The binder covers a patch of strands and loops on a FISUMP domain-containing protein from Bacteroides, a surface rich in tyrosines with leucines and polar side chains among them. All structures and effects here are predicted, and none rests on measured binding.

Target: MAFFFLGGCTKEEDADPKSTGVLINGVIWAKSNLDKTGIFATKPEEYGMFYQWNRKMAWSNISEISDWDISDEQGDVWTNENDPCPKGWRVPTNTEFETLANENKVSYEWMDNRQGALFTDKITGASIFFPASGLRQSLVTNVGNLGFYWSSSATDGNGYYMSITNYRFYPNYYGSRSYGFSVRCVLDR

Starting binder: MSEEYKINDKGFDKYYKQLKAELKELIKKATPEQKKILKEVQKLTGFDFLVKASKLMKAFKELEQ

Predicted complex (target, then binder):
């Protein structure tokens, strides 16, 4: 990292990277997935825990759950009461995921050795990593091959989400609110 | 019983439509042996389709380099 206006002189800017996030095409993204409610995973490669749409209960990325709740949440947005992100952060909107799809400003690269996707701001060179954390219902599946990330936006009784694959990503698909997907928080400005 | 067994999601239908169109174009360039593999992938549904179709699309794109 270049400290051109700091000259690399201080230790304060080396504090927890999650406290500031990474700016990519106008949105500040957390550096790692949400783990337990209100807590970021320690490393960018860690899958974190899974969440159903508009619910703040965190589900393990390894446990089997025999009676997965398939009931639907209602409403058009993820409510503040159910937002699992730490204070100062929130679940991203669909519009915010769509900012990653501007090929003039953001590049997408699948990292085989990390099994996930790297998004890089083409102007600044800053980057964020989204692991292919899979998804869950009763079982966790597709780990290392797919990643699914909830947005707070909804349509037709579904939640919008971003999916990542080794070929490309899809920022604006939607599906059943009962899926357990990852959450990558954004800074709540 | 898992929701995965009954994938009838409108969002998935959009995935299938986009990726299926790309597979059709790839099949036009494919050798007879490659066409057999691609046609088997076209029969898949759900996340199995998304995974295997994406890997094939990337592999063929890299061979064009």
């Amino acid at each position: 990292m270049a400290f051109f206006f700091l000259g690399g002189c201080t230790k304060e800017e080396d504090a927890d990277p999650k406290s500031t996030g990474v700016l990519i095409n106008g949105v500040i993204w957390a550096k790692s997935n949400l783990d337990k409610t209100g807590i970021f995973a320690t490393k960018p490669e860690e899958y974190g825990m899974f969440y159903q749409w508009n619910r703040k209960m965190a589900w393990s990325n390894i446990s089997e759950i025999s009676d997965w709740d398939i009931s639907d949440e209602q409403g058009d947005v993820w409510t503040n009461e159910n937002d699992p992100c730490p204070k100062g952060w929130r679940v991203p909107t669909n519009t915010e995921f769509e900012t990653l799809a501007n090929e003039n400003k953001v590049s997408y690269e699948w990292m085989d050795n990390r099994q996930g996707a790297l998004f890089t701001d083409k102007i600044t060179g800053a980057s964020i990593f989204f692991p292919a954390s899979g998804l869950r219902q009763s079982l966790v599946t597709n780990v290392g091959n797919l990643g699914f990330y909830w947005s707070s936006s909804a349509t037709d009784g579904n939640g919008y989400y971003m999916s990542i694959t080794n070929y490309r990503f899809y920022p604006n698909y939607y599906g059943s609110r009962s899926y357990g997907f990852s959450v990558r928080c954004v800074l709540d400005r | 019983m898992s929701e995965e067994y009954k994938i009838n999601d409108k969002g998935f239908d959009k995935y299938y439509k986009q990726l299926k169109a790309e597979l059709k174009e790839l099949i036009k360039k494919a050798t007879p042996e490659q066409k057999k593999i691609l046609k088997e992938v076209q029969k898949l549904t759900g996340f199995d389709f998304l995974v295997k179709a994406s890997k094939l699309m990337k592999a063929f794109k890299e061979l064009e380099q």

The binder has 65 residues, so every higher number below belongs to the target. Its first helix lies along the target's Y170, Y173 and Y174, while its third crosses L146, T165 and Y167. Each round mutates the baseline, the best design so far.

## Round 1: D9Y, E22A, L50Q

Loop residue D9 hydrogen-bonds to the S176 backbone, E22 in the first helix forms a salt bridge with R168, and L50 in the third rests against L146 and T165. With all three mutations, binding would probably be severely compromised. No reliable placement emerges. Losing two polar links while making a hydrophobic contact polar could explain this, but the effects cannot be separated.

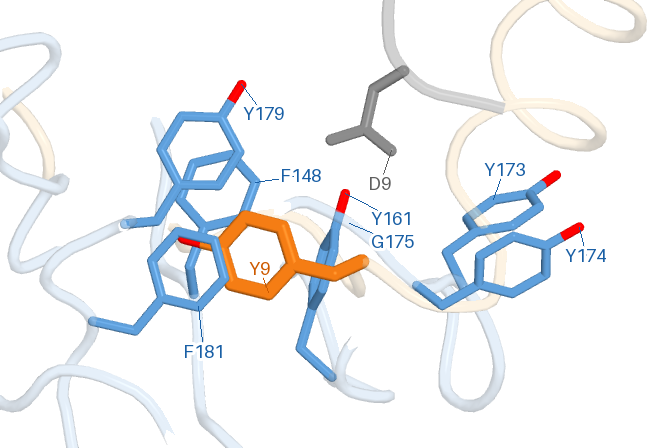
D9Y overlaid on the baseline pose near Y161, G175 and Y179, with the old side chain gray, the new one orange and target residues blue. Throughout, dashed lines are the polar contacts of just the one model drawn; some don't hold up in repeat predictions, and the text doesn't count them.

## Round 2: E4M, S54V

Loop residue E4 makes a backbone hydrogen bond to Q137, and S54 in the third helix grazes T165, N166 and Y167. The pair is expected to weaken the complex greatly. The binder's position becomes uncertain. One possibility is that valine, which has no side-chain hydrogen bonds to offer, suits the polar groups around 54 poorly.

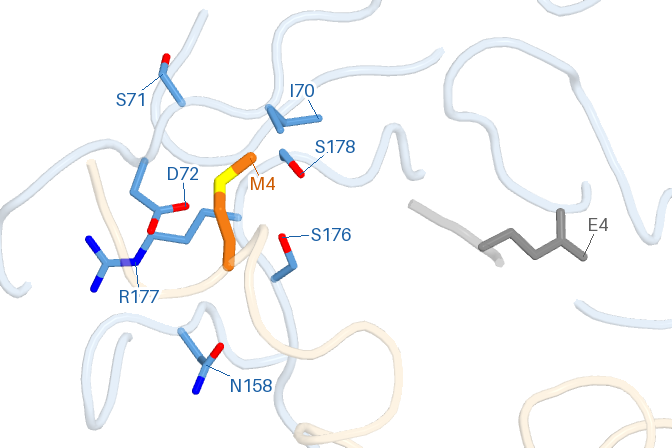
E4M overlaid on the baseline pose near N158, S176 and R177.

## Round 3: S2P, K55R

S2 has no lasting contact, while K55 in the third helix hydrogen-bonds to N145. Mutated this way, the binder is predicted to bind less strongly. Arginine keeps the charge, but without a trustworthy pose we cannot tell whether it keeps the bond or whether proline is responsible.

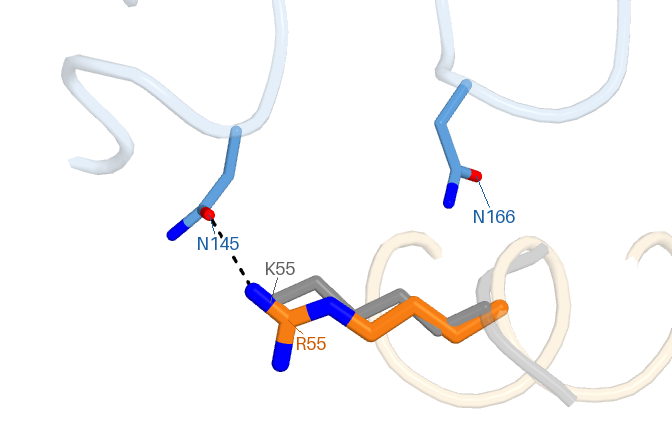
K55R beside N145 and N166.

## Round 4: K10Y, Y15M, S54N

In the first helix, K10 leans on Y174, and Y15 hydrogen-bonds to S163 while touching Y170 and Y173. S54 still only skims the target. Judged against the baseline, these mutations improve predicted binding, and all three are carried forward.

Y10 lies against Y174 and adds a backbone hydrogen bond to it. M15 gives up S163 but keeps both tyrosines. N54 hydrogen-bonds to T165 and fits against Y167, plausibly because its amide reaches further than serine's hydroxyl. Together these seem to outweigh the loss of D9's bond to S176 and L19's contact with Y167.

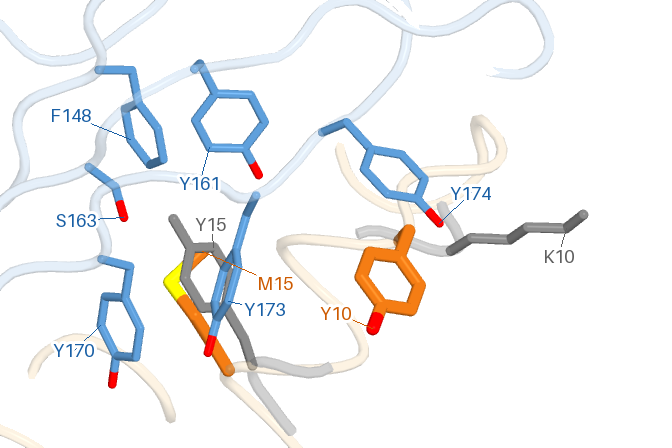
Y15M and K10Y among S163, Y170, Y173 and Y174.

## Round 5: D9N, L19Q

D9 now hydrogen-bonds to Y161 and sits against G175 and Y179, while L19 in the first helix brushes R168 and Y170. The variant's computed affinity declines. Q19 gains a hydrogen bond to Y170, but N9 disengages and K61 leaves Y167. Aspartate's charged carboxylate may be a better partner for the Y161 hydroxyl than a neutral amide.

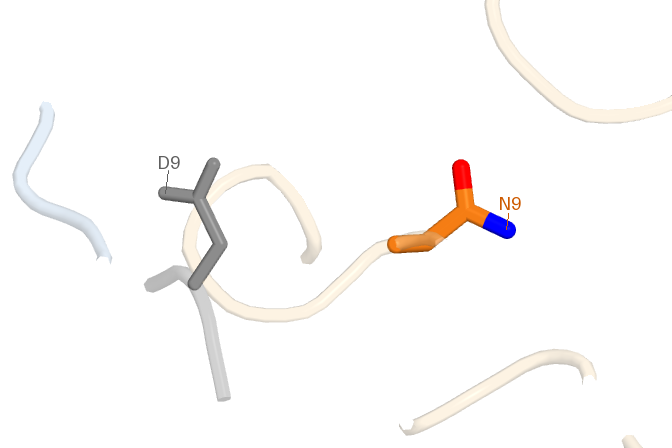
D9N, with the old binder overlaid on the new pose and no target residue near enough to draw.

## Round 6: N8R, K58Q

Loop residue N8 lightly touches N158, G175 and S176, and K58 in the third helix lies against N166 and Y167. The expected effect on affinity is detrimental. R8 finds no stable partner, and Q58 keeps lysine's contacts. The lost charge might matter, since K58 pairs with D112 in the starting design, although that bridge is absent from this baseline.

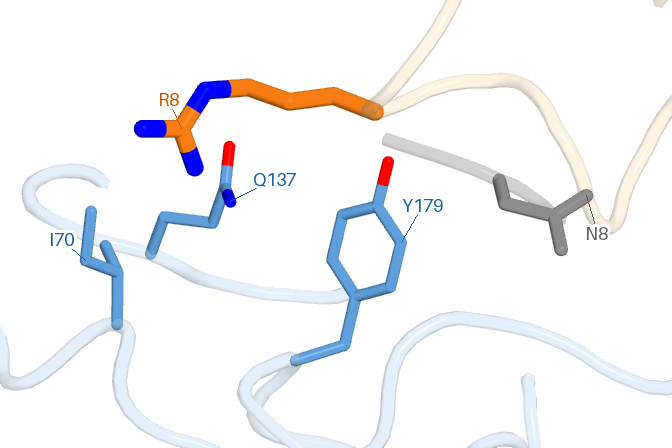
N8R near I70, Q137 and Y179, with the old binder overlaid on the new pose.

## Round 7: E4F, I7S, N54Y

E4 now makes a backbone hydrogen bond to Y179, nearby I7 grazes Q137, S176 and Y179, and N54 bonds to T165. With these mutations, binding would probably be about the same, so the baseline stays.

F4 settles against Q137 and S7 makes no steady contact. Y54 still touches T165 and Y167 but hydrogen-bonds to Y170 instead, as Q18 now does, while K58 leaves Y167. Position 54 apparently has room for a large ring, with gains and losses perhaps cancelling.

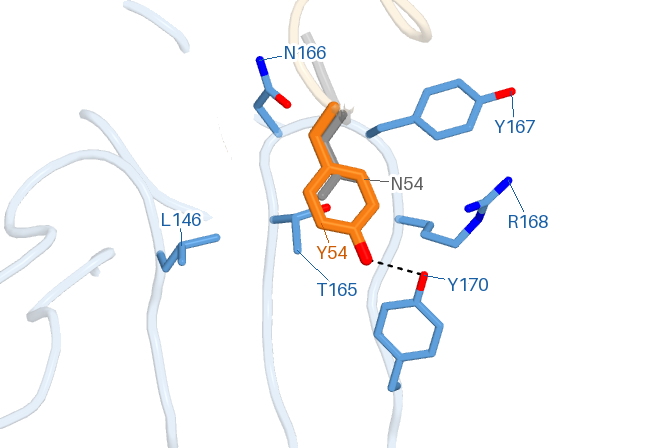
N54Y among T165, Y167 and Y170.

## Round 8: L19I, E22D

L19 sits at the fringe of R168 and Y170, and E22 pairs with R168. These conservative mutations are expected to weaken the complex. Yet D22 keeps the salt bridge, I19 meets Y170 and M15 gains F148, so the contacts do not explain the result. Both new residues favor helices less than the old ones, which may contribute.

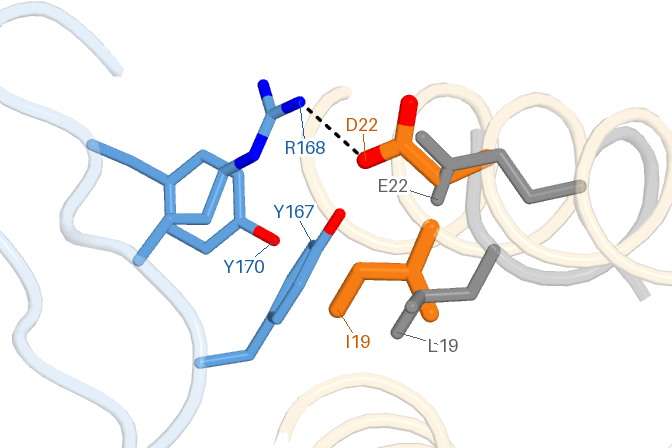
E22D and L19I beside Y167, R168 and Y170.

## Round 9: Y10L, V51T

Y10 holds Y174 through packing and a backbone hydrogen bond, and V51 in the third helix nestles against N145 and L146. This variant is predicted to bind less strongly.

L10 moves to L135, Y179 and F181, with a backbone bond to Y161, and neighboring F12 trades Y179 for Y173. T51 keeps valine's partners, but N54 loses its bond to T165 and K61 leaves Y167. The start of the first helix seems to shift, possibly at the third helix's expense.

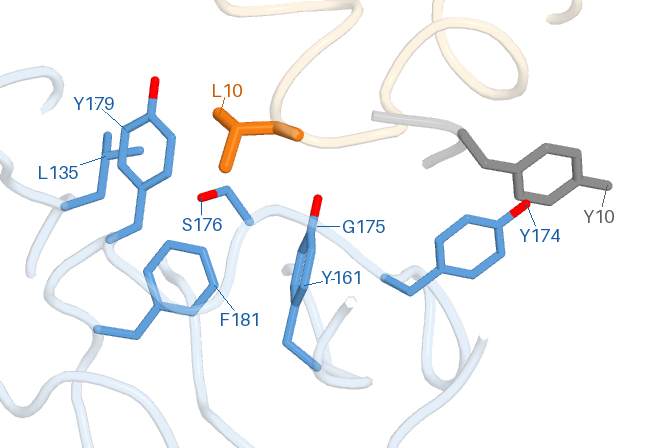
Y10L near L135, Y161, Y174 and Y179, with the old binder overlaid on the new pose.

## Round 10: V51F, N54D

V51 touches N145 and L146, and a helical turn away N54 bonds to T165. Relative to the baseline, the pair diminishes predicted binding. D54 keeps that bond and adds others to the N166 and Y167 backbone, while F51 loses L146. The missing hydrophobic contact, or the cost of stripping water from a charged aspartate, may outweigh the extra bonds.

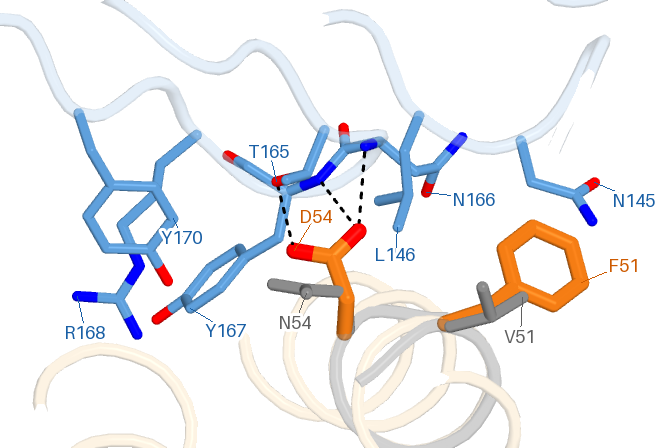
N54D and V51F beside N145, L146, T165 and Y167.

## Round 11: N8G, N54Q, M57K

N8 skims the target around G175, N54 bonds to T165, and M57 in the third helix rests on Y167. Computed affinity falls sharply, and no dependable pose remains. Glycine may loosen the loop, glutamine may misplace the amide, and lysine puts a charge where methionine met a ring. Length alone is an unlikely problem at 54, given the tolerated tyrosine.

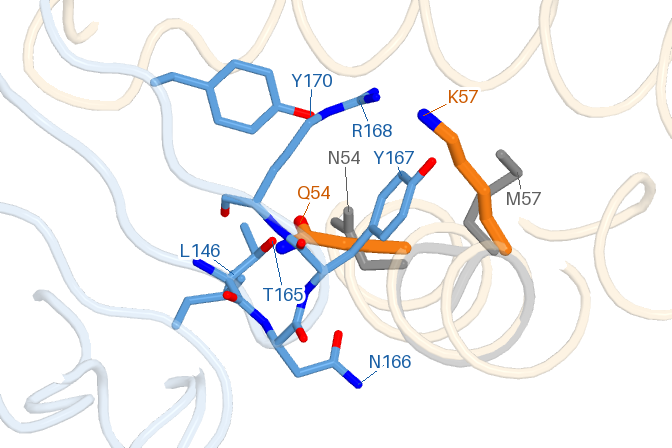
N54Q and M57K overlaid on the baseline pose near T165, Y167 and Y170.

## Round 12: I7F, E64Q

I7 makes glancing contact with Q137, S176 and Y179, while E64, at the end of the third helix, has no regular partner. The expected effect on affinity is strongly beneficial, and both mutations join the baseline.

Neither new residue keeps in contact with the target. Elsewhere, hydrogen bonds appear from D9 to the S176 backbone, from the F12 backbone to Y161, and from Q18 to Y170. The benefit seems indirect, perhaps through a better seated loop and first helix, and neither mutation can be credited alone.

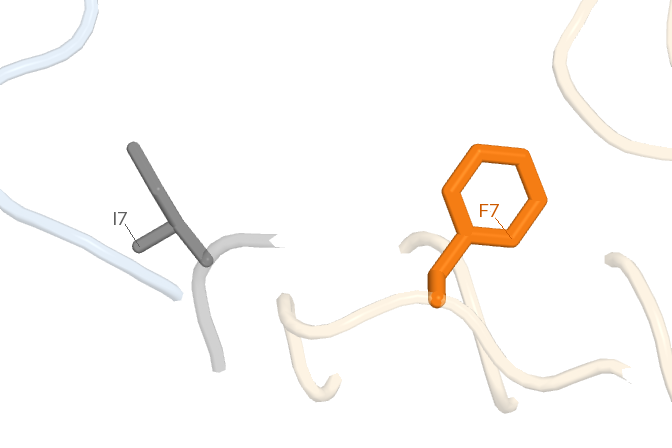
I7F, with the old binder overlaid on the new pose and no target residue near enough to draw.

## Round 13: F12L, L50I

F12 in the first helix contacts L135, F148, Y161, Y179 and F181, while L50 no longer reaches the target consistently. With these mutations, binding would probably be improved, and both are kept.

L12 retains F148, Y179 and the backbone bond to Y161. I50 meets L146, although K55 loses a backbone bond to N166. Leucine appears sufficient for this aromatic patch, and isoleucine's branched shape may fit L146 better.

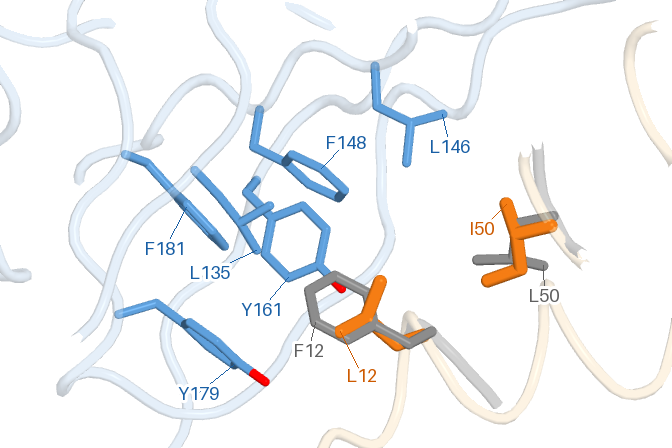
F12L and L50I among L146, F148, Y161 and Y179.

## Round 14: V51A, K55R, K61Y

Along the third helix, V51 touches N145 and L146, K55 bonds to N145, and K61 lies against Y167. The combination is expected to weaken the complex greatly. R55 and Y61 keep their partners, but A51 loses L146, and the bonds from Q18 to Y170 and N54 to T165 disappear. Alanine may be too small to support the helix here, though it is not tested alone.

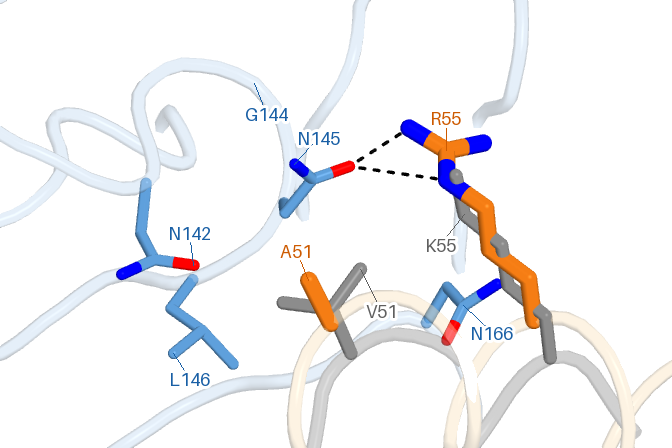
V51A and K55R beside N145, L146 and N166.

## Round 15: K14I, M15Y

In the first helix, K14 lies along Y173 and M15 against Y170. This variant is predicted to bind far less strongly, and its placement is unreliable. The starting design accommodates Y15, so either isoleucine suits position 14 poorly or the evolved interface now prefers flexible methionine at 15.

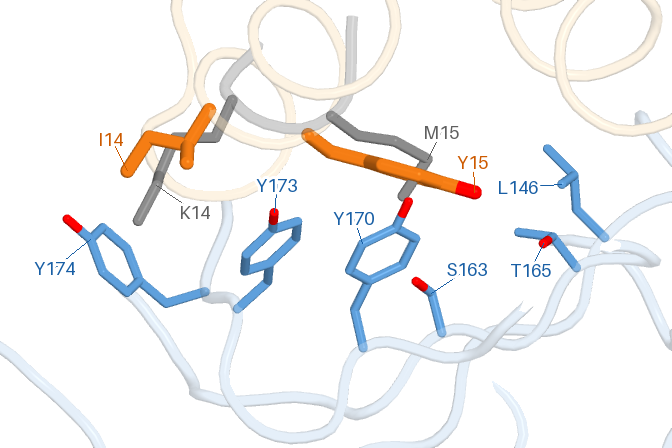
M15Y and K14I overlaid on the baseline pose near S163, Y170 and Y173.

## Round 16: Q18Y, V51T, K55T

Q18 in the first helix hydrogen-bonds to R168 and Y170, V51 touches N145 and L146, and K55 bonds to N145. Against the baseline, these mutations reduce predicted binding.

Y18 keeps the bond to R168 but merely rests against Y170, T51 loses L146, and T55 switches to N166. E22 trades its salt bridge for a hydrogen bond to Y167, N54 loses its bond to T165, and L12 leaves Y179. New tyrosine contacts from M15 and L19 apparently fail to compensate.

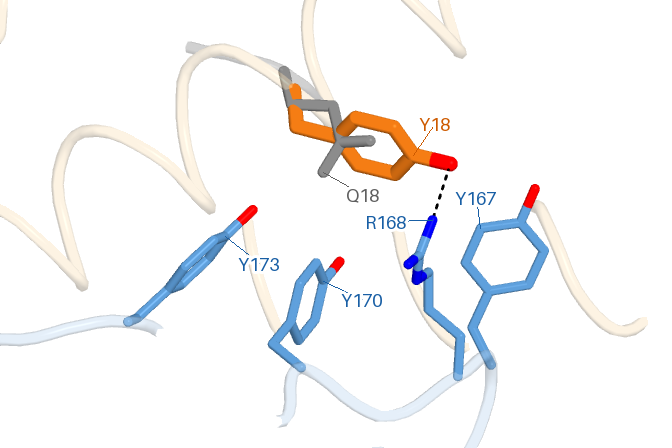
Q18Y among Y167, R168, Y170 and Y173.

## What the target asks of a binder

The best design comes from round 13 and carries I7F, K10Y, F12L, Y15M, L50I, S54N and E64Q. Its modelled interface is confident, and its predicted binding is far better than the start's.

Final binder: MSEEYKFNDYGLDKMYKQLKAELKELIKKATPEQKKILKEVQKLTGFDFIVKANKLMKAFKELQQ

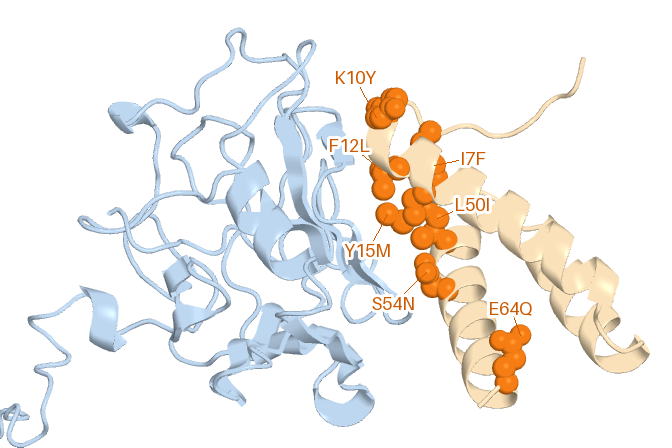
The final complex, with the target pale blue, the binder pale orange and side chains that differ from the start as orange spheres.

Because mutations always come in groups, each positional preference is an inference. Around the first helix, the predictions favor aspartate at 9 for Y161 and S176, tyrosine at 10 against Y174, and a G11 backbone bond to that same residue. Leucine at 12 and methionine at 15 supply hydrophobic surface for F148, Y179 and Y170, with K14 along Y173. Q18 and E22 provide polar and acidic partners for R168. F7 and Q64 accompany the largest predicted gain without steady contacts of their own.

On the third helix, the predictions favor hydrophobic F47, I50 and V51 around L146, asparagine at 54 for T165, and lysine at 55 for N145. The long side chains of M57, K58 and K61 line Y167, with K58 also pairing with D112.

They argue against replacing V51, since smaller, larger and more polar substitutes all appear in variants with weaker predicted binding. The same caution applies to changing D9, E22 or K55, even conservatively, and to accepting extra hydrogen bonds at the price of hydrophobic contact with L146.